User: The target is major sperm protein from Trichuris.

Target sequence: MSKPLNLEADPATLVYHAPFDRRQSASVKLTNTGQKRIGIKLRTSDNSLFLSNIAVGIMEPGQAKMLHVRCVPFNFDPNKQYDHRLVVLYVPAPDDQPNPAEIWKSVSAWRELTIKVEFKNEPEPAPPAEQPPNASPPEGGKPPDEGSPPANAGEAPAAPAAEGEAKPPA

Starting minibinder: QDFEEEFFAQQEPNPQLERLRRVFRRVVRRMRRRGRYRSRQDQREEEEDVLYRMLQAMINEDYEELYEEED

This is the structural model for those sequences.
């Protein structure tokens, strides 16, 4: 609240689950929690692996945008430590500039918001209903309240999985 | 009400995106003419990947190469 420039991610991590031989999407809510209009720009640690619905954009104070990130199929090595991330760059935007690409033409300094990537070699876990079969369930044969509805059931519906038709730019 | 329309509705309009949309439609037309898809779903997913990659090319300075192929 006290900062003129601030951008937040919720969650701050993109999680993808085995198997990795098909497209997966995950989402992050970006919120401009600062006092100023900002221009944003996305970078990834591997542009051939991560595809996003945002390249550049403009966010008013208080505005949120959903960042949808598709992970293309790849040959996962469970013995490799992966160090992937996405970085959202952000700068003050002039009040009368509607084109986000123009904002970035004259930028010499920016702030960064880092979103980590995790690969989990287990399928997305079910609610922990099967863990305590000998626990005294409250009633109705349902698991205890530790079993919330399935966690993170919805990535945003904006992007179905897609196979990399590789025409990567650089 | 398809993927393309929803995708571009999320973007702030600018001339680079308008050109990208035209290039995308051209590329998709060529892909559909070559027609080597196992299913309609596979075709849609590959076309979506193309659009995402073209957007990334725009931010990574390769969009001029895309326009050169069209022009």
């Amino acid at each position: 609240m006290s900062k003129p420039l601030n951008l937040e991610a919720d969650p701050a991590t993109l999680v993808y689950h085995a198997p990795f031989d098909r497209r997966q999407s995950a989402s992050v809510k970006l919120t401009n929690t600062g006092q100023k209009r900002i221009g944003i720009k996305l970078r990834t640690s591997d542009n051939s692996l991560f595809l996003s619905n945002i390249a550049v954009g403009i966010m008013e104070p208080g505005q949120a945008k959903m960042l949808h990130v598709r992970c293309v199929p790849f040959n996962f090595d469970p013995n490799k430590q992966y160090d992937h991330r996405l970085v959202v760059l952000y700068v003050p935007a002039p009040d009368d500039q509607p084109n986000p690409a123009e904002i970035w033409k004259s930028v010499s300094a920016w702030r960064e918001l880092t979103i980590k990537v995790e690969f989990k070699n287990e399928p997305e876990p079910a609610p922990p209903a099967e863990q305590p079969p000998n626990a005294s369930p409250p009633e109705g044969g349902k698991p205890p309240d530790e079993g919330s509805p399935p966690a993170n059931a919805g990535e945003a519906p904006a992007a179905p999985a897609a196979e990399g038709e590789a025409k990567p730019p650089a | 009400q398809d993927f393309e329309e929803e995708f571009f509705a999320q973007q702030e309009p600018n001339p680079q995106l308008e050109r990208l949309r035209r290039v995308f439609r051209r590329v998709v037309r060529r892909m559909r003419r070559r027609g080597r898809y196992r299913s309609r779903q596979d075709q849609r997913e590959e076309e979506e990947d193309v659009l995402y990659r073209m957007l990334q090319a725009m931010i990574n300075e390769d969009y001029e190469e895309l326009y050169e192929e069209e022009d």

Reply: All structures and outcomes here are model predictions, and none has been checked by experiment.

User: Explain how E46L changes predicted binding to the target.

Reply: It erodes predicted binding. The binder's Glu46, in helix 3, only grazes the target's Arg23, and leucine does the same. The pose shifts, bringing the binder's Phe7 against the target's Asn53. These contacts don't explain the loss, though a greasy side chain may be a poor neighbour for that arginine.

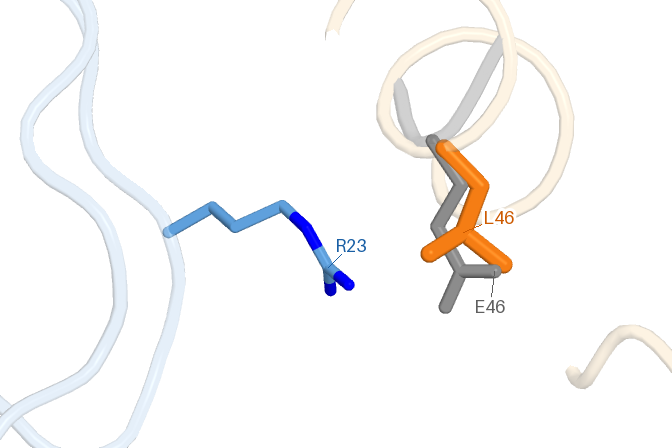
E46L beside the target's Arg23, with the old side chain gray, the new one orange and target residues blue. Throughout, dashed lines are the polar contacts of just the one model drawn; a bond that most other predictions lack is treated as absent in the text.

User: Is the target expected to be bound less tightly after Y52N and E61S?

Reply: Yes, far less tightly, and the model cannot place the mutant reliably. The binder's Tyr52, in helix 3, lies against the target's Leu51, Ser52 and Asn53, a stretch that the much smaller asparagine probably cannot cover. The binder's Glu61 sits in a loop without lasting target contact. That makes Y52N the likelier cause, but the pairing leaves it unproven.

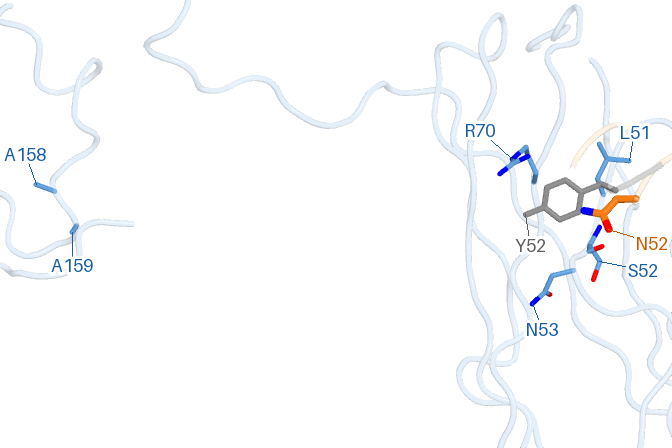
Y52N with the target's Leu51, Ser52, Asn53 and Arg70.

User: Is Y52I with L55F a predicted upgrade over the running best?

Reply: No, it's a steep predicted downgrade, with no dependable pose. Isoleucine replaces the binder's broad Tyr52 ring with a short, branched side chain. One turn along, the binder's Leu55 nestles against the target's Asn53, Ile54 and Ala55, where phenylalanine may be too bulky. Either swap could spoil the fit.

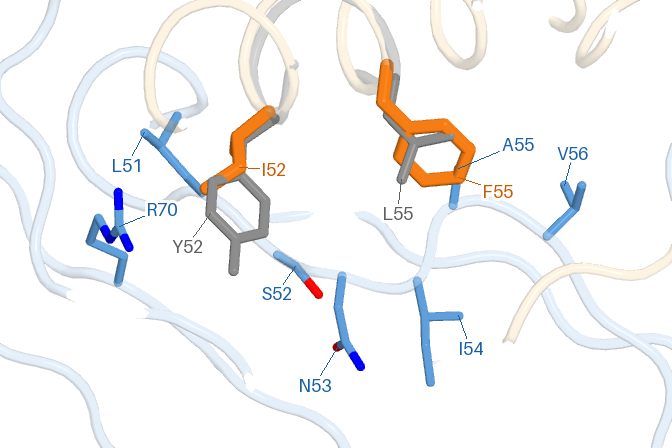
Y52I and L55F with the target's stretch from Leu51 to Val56.

User: Describe the predicted binding consequence of the E45I, V50L mutant.

Reply: Decline. The binder's Glu45, in helix 3, rests against the target's Arg23 and forms a salt bridge with it. Isoleucine still touches the arginine but cannot pair with its charge, and the pose moves. Binder position 50 has no regular target contact as valine or leucine. The missing charge is a plausible cause, although V50L may contribute.

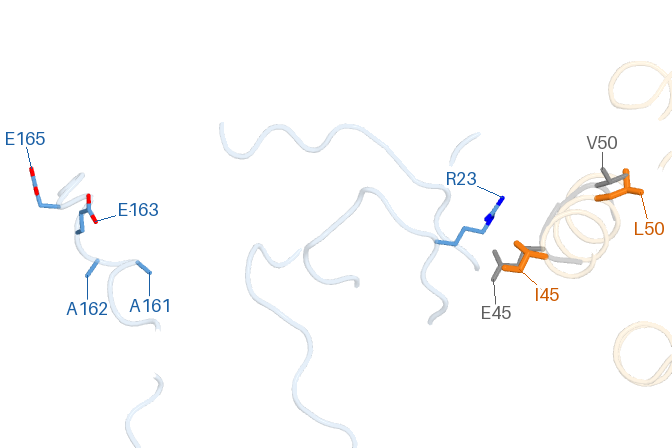
E45I and V50L, with the target's Arg23 and nearby tail residues.

User: Tell me what F7A with E45N does to predicted affinity for the target.

Reply: It lowers predicted affinity sharply, and the mutant's placement is uncertain. Asparagine is shorter than the binder's Glu45 and neutral, so it cannot form the salt bridge with the target's Arg23. The binder's Phe7, in helix 1, only brushes the target's Asn53, but losing its ring could also unsettle the binder. The two effects can't be separated.

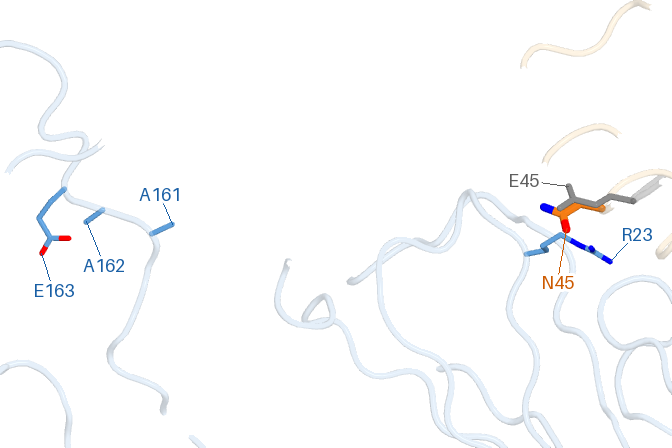
E45N with the target's Arg23, Ala161, Ala162 and Glu163.

User: Briefly, how do E46Y and D62Y change modelled binding?

Reply: They weaken modelled binding, and no trustworthy pose emerges. The binder's Glu46 is at the fringe of the interface, by the target's Arg23, while its Asp62, in helix 4, makes no consistent target contact. Both swaps trade an acid for a large ring, but the old contacts offer little explanation.

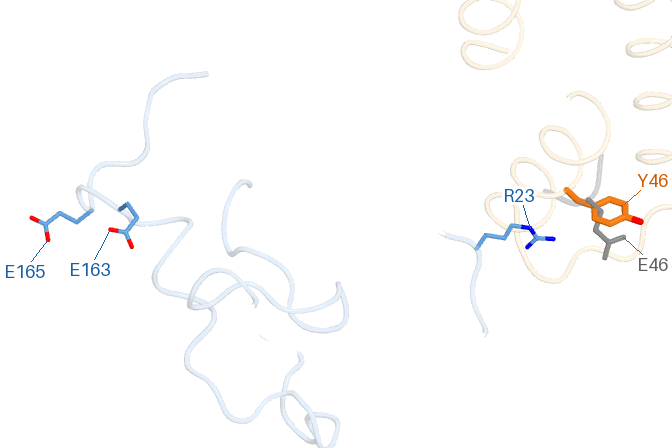
E46Y with the target's Arg23, Glu163 and Glu165.

User: Will the target be bound less tightly after Q11Y and E61K, according to the model?

Reply: Yes, it is predicted to be held much less tightly, with no clear docking position. The binder's Gln11, in the loop after helix 1, hydrogen-bonds to the backbone of the target's Asn53. Tyrosine lacks the amide and may not fit there. E61K also reverses a charge away from the binder's steady contacts, so neither swap can be blamed alone.

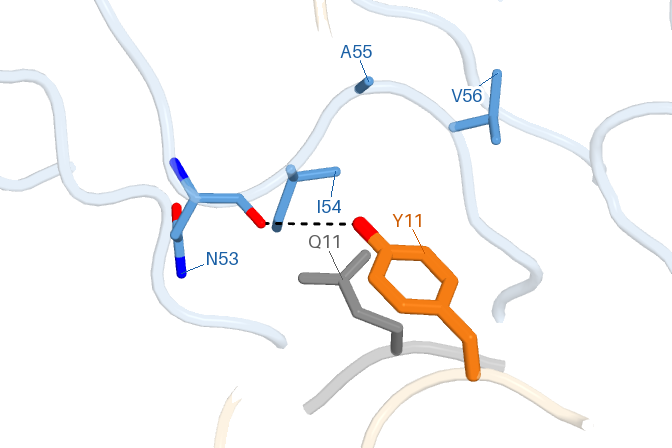
Q11Y with the target's Asn53, Ile54, Ala55 and Val56.

User: Does E12R with N60L come out as an upgrade over the running best?

Reply: No, it's a large downgrade in predicted binding, and the pose is unresolved. The binder's Glu12, another loop residue, fits against the target's Gly57, Ile58 and Pro100, hydrogen-bonds to the Ile58 backbone and forms a salt bridge with Lys65. Arginine would bring positive charge toward that lysine. The binder's Asn60, in helix 3, hardly reaches the target's Asn47, so I suspect E12R, though it isn't tried alone.

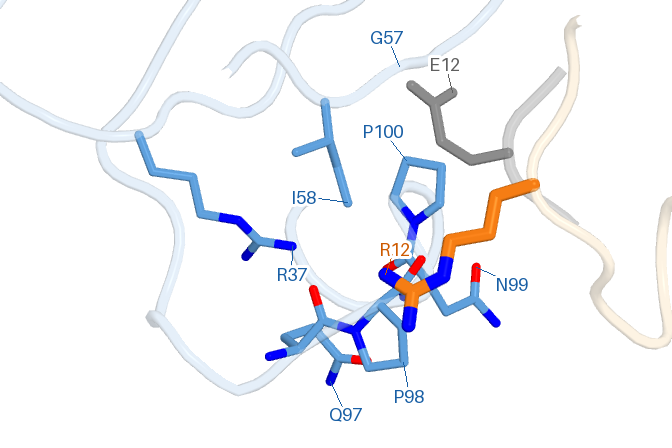
E12R with the target's Gly57, Ile58, Asn99 and Pro100.

User: What is the expected binding consequence of E45F?

Reply: Decline. Phenylalanine lies against the target's Arg23 but gives up the salt bridge that the binder's Glu45 makes. As the pose shifts, the binder's Asp49 leaves the target's Leu51 to press against Arg23, and the binder's Phe7 meets the target's Asn53. This lone swap suggests that covering the arginine is no substitute for pairing with its charge.

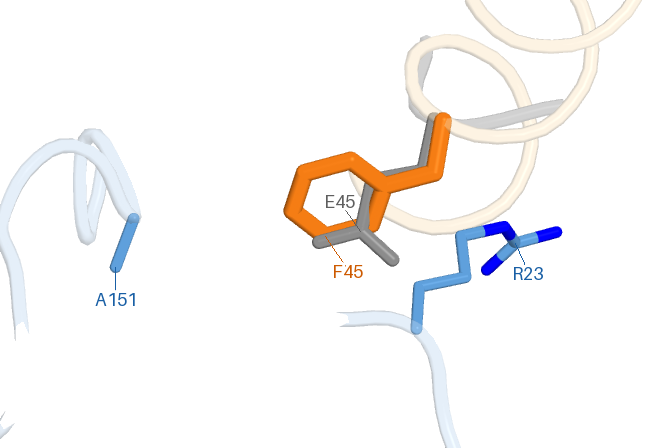
E45F with the target's Arg23 and Ala151.

User: Tell me what Y52D does to computed affinity.

Reply: It lowers computed affinity greatly, leaving no reliable pose. Aspartate is short and charged, a poor stand-in for the binder's tyrosine ring across the target's Leu51, Ser52 and Asn53. This swap isolates the position, and together with the asparagine and isoleucine mutants it suggests that the large aromatic surface matters.

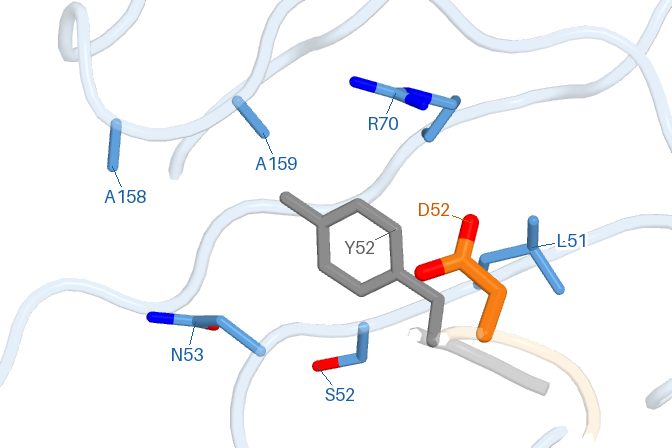
Y52D with the target's Leu51, Ser52, Asn53 and Arg70.

User: Explain briefly how E45H and R53F change predicted binding.

Reply: They erode predicted binding severely, and the model cannot settle on an arrangement. Histidine removes the negative charge with which the binder's Glu45 engages the target's Arg23. The binder's Arg53, in helix 3, leans on the target's Leu51, and phenylalanine puts a rigid ring in place of that flexible chain. The result fits a need for acid at position 45, but R53F's share is unknown.

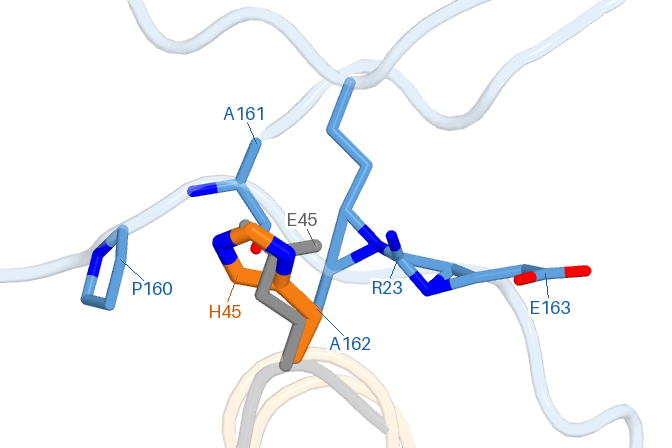
E45H with the target's Arg23 and tail residues Pro160 to Glu163.

User: Is the target predicted to be bound less tightly after E48Y and D62Y?

Reply: Yes, far less tightly, with no convincing pose. The binder's Glu48, in helix 3, forms a salt bridge with the target's Arg70. Tyrosine removes that charge and adds bulk. D62Y, which also appears in an earlier weakened mutant, comes along too, so the loss can't be pinned on binder position 48.

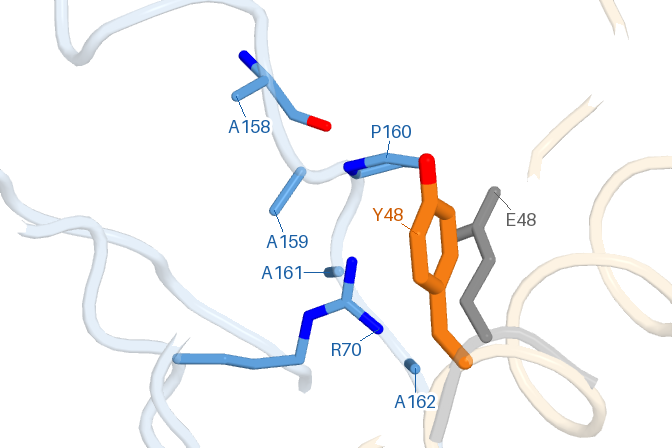
E48Y with the target's Arg70 and tail residues Ala158 to Ala162.

User: Is E48I an upgrade over the running best for predicted binding?

Reply: Yes, it's a predicted upgrade. Isoleucine gives up the salt bridge to the target's Arg70 and rests against that residue instead. The pose shifts and the binder's acids change partners: Glu45 moves its salt bridge from the target's Arg23 to Arg70, and Glu46 pairs with Arg23. The binder's Phe7 also settles on the target's Asn53.

A compact nonpolar side chain probably suits the arginine's hydrocarbon stem while neighbouring acids take care of its charge. E48I is carried forward as the running best.

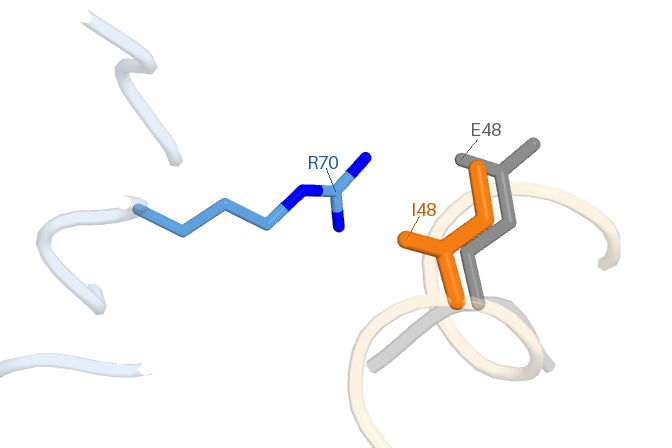
E48I beside the target's Arg70.

User: Describe the modelled binding consequence of adding E45R or two.

Reply: Steep decline. In the running best, the binder's Glu45 touches the target's Arg23 and holds Arg70 through a salt bridge and a backbone hydrogen bond. Arginine keeps only the Arg23 contact and places positive charge close to Arg70. The pose moves, and the binder's Glu12 slips off the target's Gly57. Losing the attraction and adding repulsion is the likely cause.

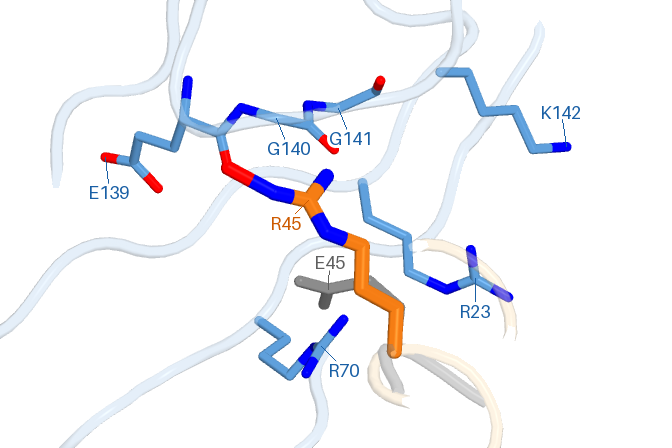
E45R with the target's Arg23 and Arg70.

User: Tell me what Q11N with N14T does to predicted affinity.

Reply: It raises predicted affinity. Both swaps are in the binder's loop after helix 1, and both preserve the old contacts. Asn11 still hydrogen-bonds to the backbone of the target's Asn53, and Thr14 still lies against the target's Asn99. The gain appears next door: in the shifted pose, the binder's Gln10 rests on the target's Ile54, makes a backbone hydrogen bond with Lys65 and hydrogen-bonds to the Met66 backbone.

The new side chains may let the loop sit more snugly, though neither can be credited alone. Both join E48I in the running best.

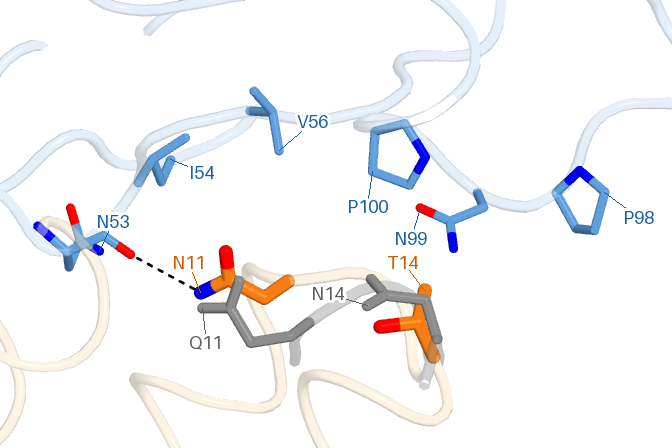
Q11N and N14T with the target's Asn53, Ile54, Val56 and Pro98 to Pro100.

User: How does E46Q change expected binding?

Reply: It leaves expected binding about as it is. The binder's Glu46 now has a salt bridge with the target's Arg23, whereas glutamine just skims that residue. The bridge seems dispensable, perhaps because the binder's Asp42 and Asp49 also pair with Arg23. Unlike the leucine and tyrosine tried earlier, glutamine keeps a similar shape and stays strongly polar. The running best retains Glu46.

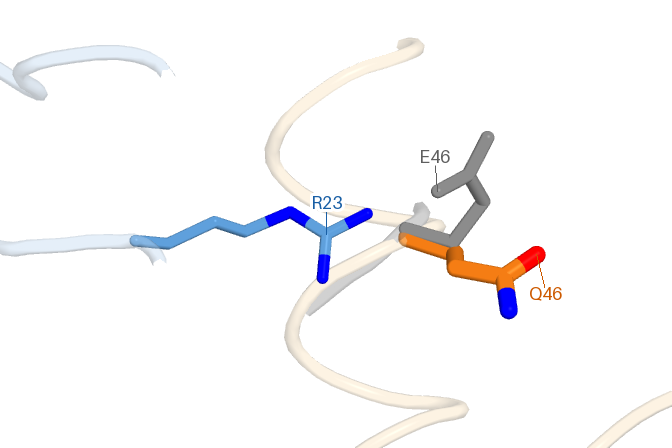
E46Q beside the target's Arg23.

User: Will the target be bound less tightly in the model after E46Q and E69M together?

Reply: Yes, predicted binding is much weaker. Gln46 again loses the salt bridge to the target's Arg23, the pose shifts, and the binder's Glu45 loses its backbone hydrogen bond with the target's Arg70. Since E46Q alone changes little, the drop points to E69M, at least in this combination. Yet that binder loop position has no stable target contact before or after, so the contacts don't reveal why.

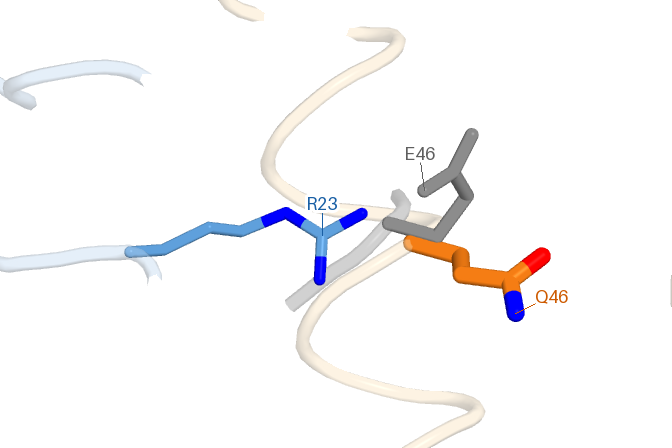
E46Q in the double mutant, beside the target's Arg23.

User: Is M58L with I59A a predicted upgrade over the running best?

Reply: No, it's a predicted downgrade. The binder's Ile59, in helix 3, covers the target's Ala55 and Val56. Alanine reaches only Ala55, and the pose shifts. Binder position 58 makes no lasting target contact as methionine or leucine. Reduced nonpolar contact is the natural reading, although an effect of M58L can't be excluded.

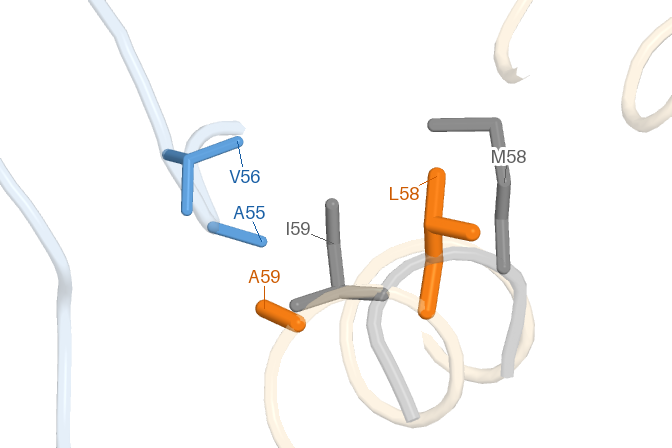
I59A and M58L with the target's Ala55 and Val56.

User: Which design comes out best overall?

Reply: The one carrying E48I, Q11N and N14T. Its predicted binding is far better than the starting design's, and its interface is modelled with confidence.

Final sequence: QDFEEEFFAQNEPTPQLERLRRVFRRVVRRMRRRGRYRSRQDQREEEIDVLYRMLQAMINEDYEELYEEED

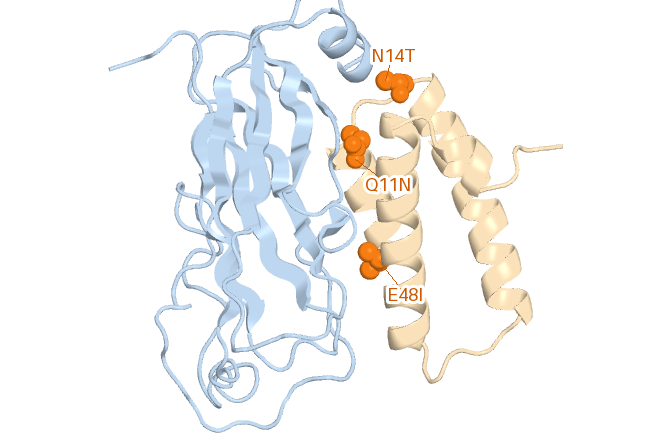
The whole final complex, with the target pale blue, the binder pale orange and the side chains changed from the start shown as orange spheres.

User: What does this target want from a binder?

Reply: The predictions favor acids facing the target's Arg23 and Arg70. The binder's Glu45 is the best-supported case, backed by Asp42 and Asp49, while position 46 tolerates glutamine. Among these acids, a compact nonpolar Ile48 against Arg70 does better than another glutamate.

Along the target's stretch from Leu51 to Val56, they favor close packing from the binder's helix 3: a large aromatic Tyr52, with aliphatic Leu55 and Ile59, though the evidence for those two comes only from paired swaps.

From the binder's first helix and loop, they favor polar side chains that reach the target's backbone. Gln10 bonds to the target's Met66, Asn11 to its Asn53, and Glu12 to its Ile58 while also pairing with its Lys65. The binder's small Thr14 sits against the target's Asn99.

The predictions argue against neutral or positive residues at binder position 45, smaller ones at 52 and, less certainly, positive charge at 12 or bulky rings at 11 and 55. They also favor caution in replacing acids outside the interface, such as the binder's Glu69, with nonpolar residues.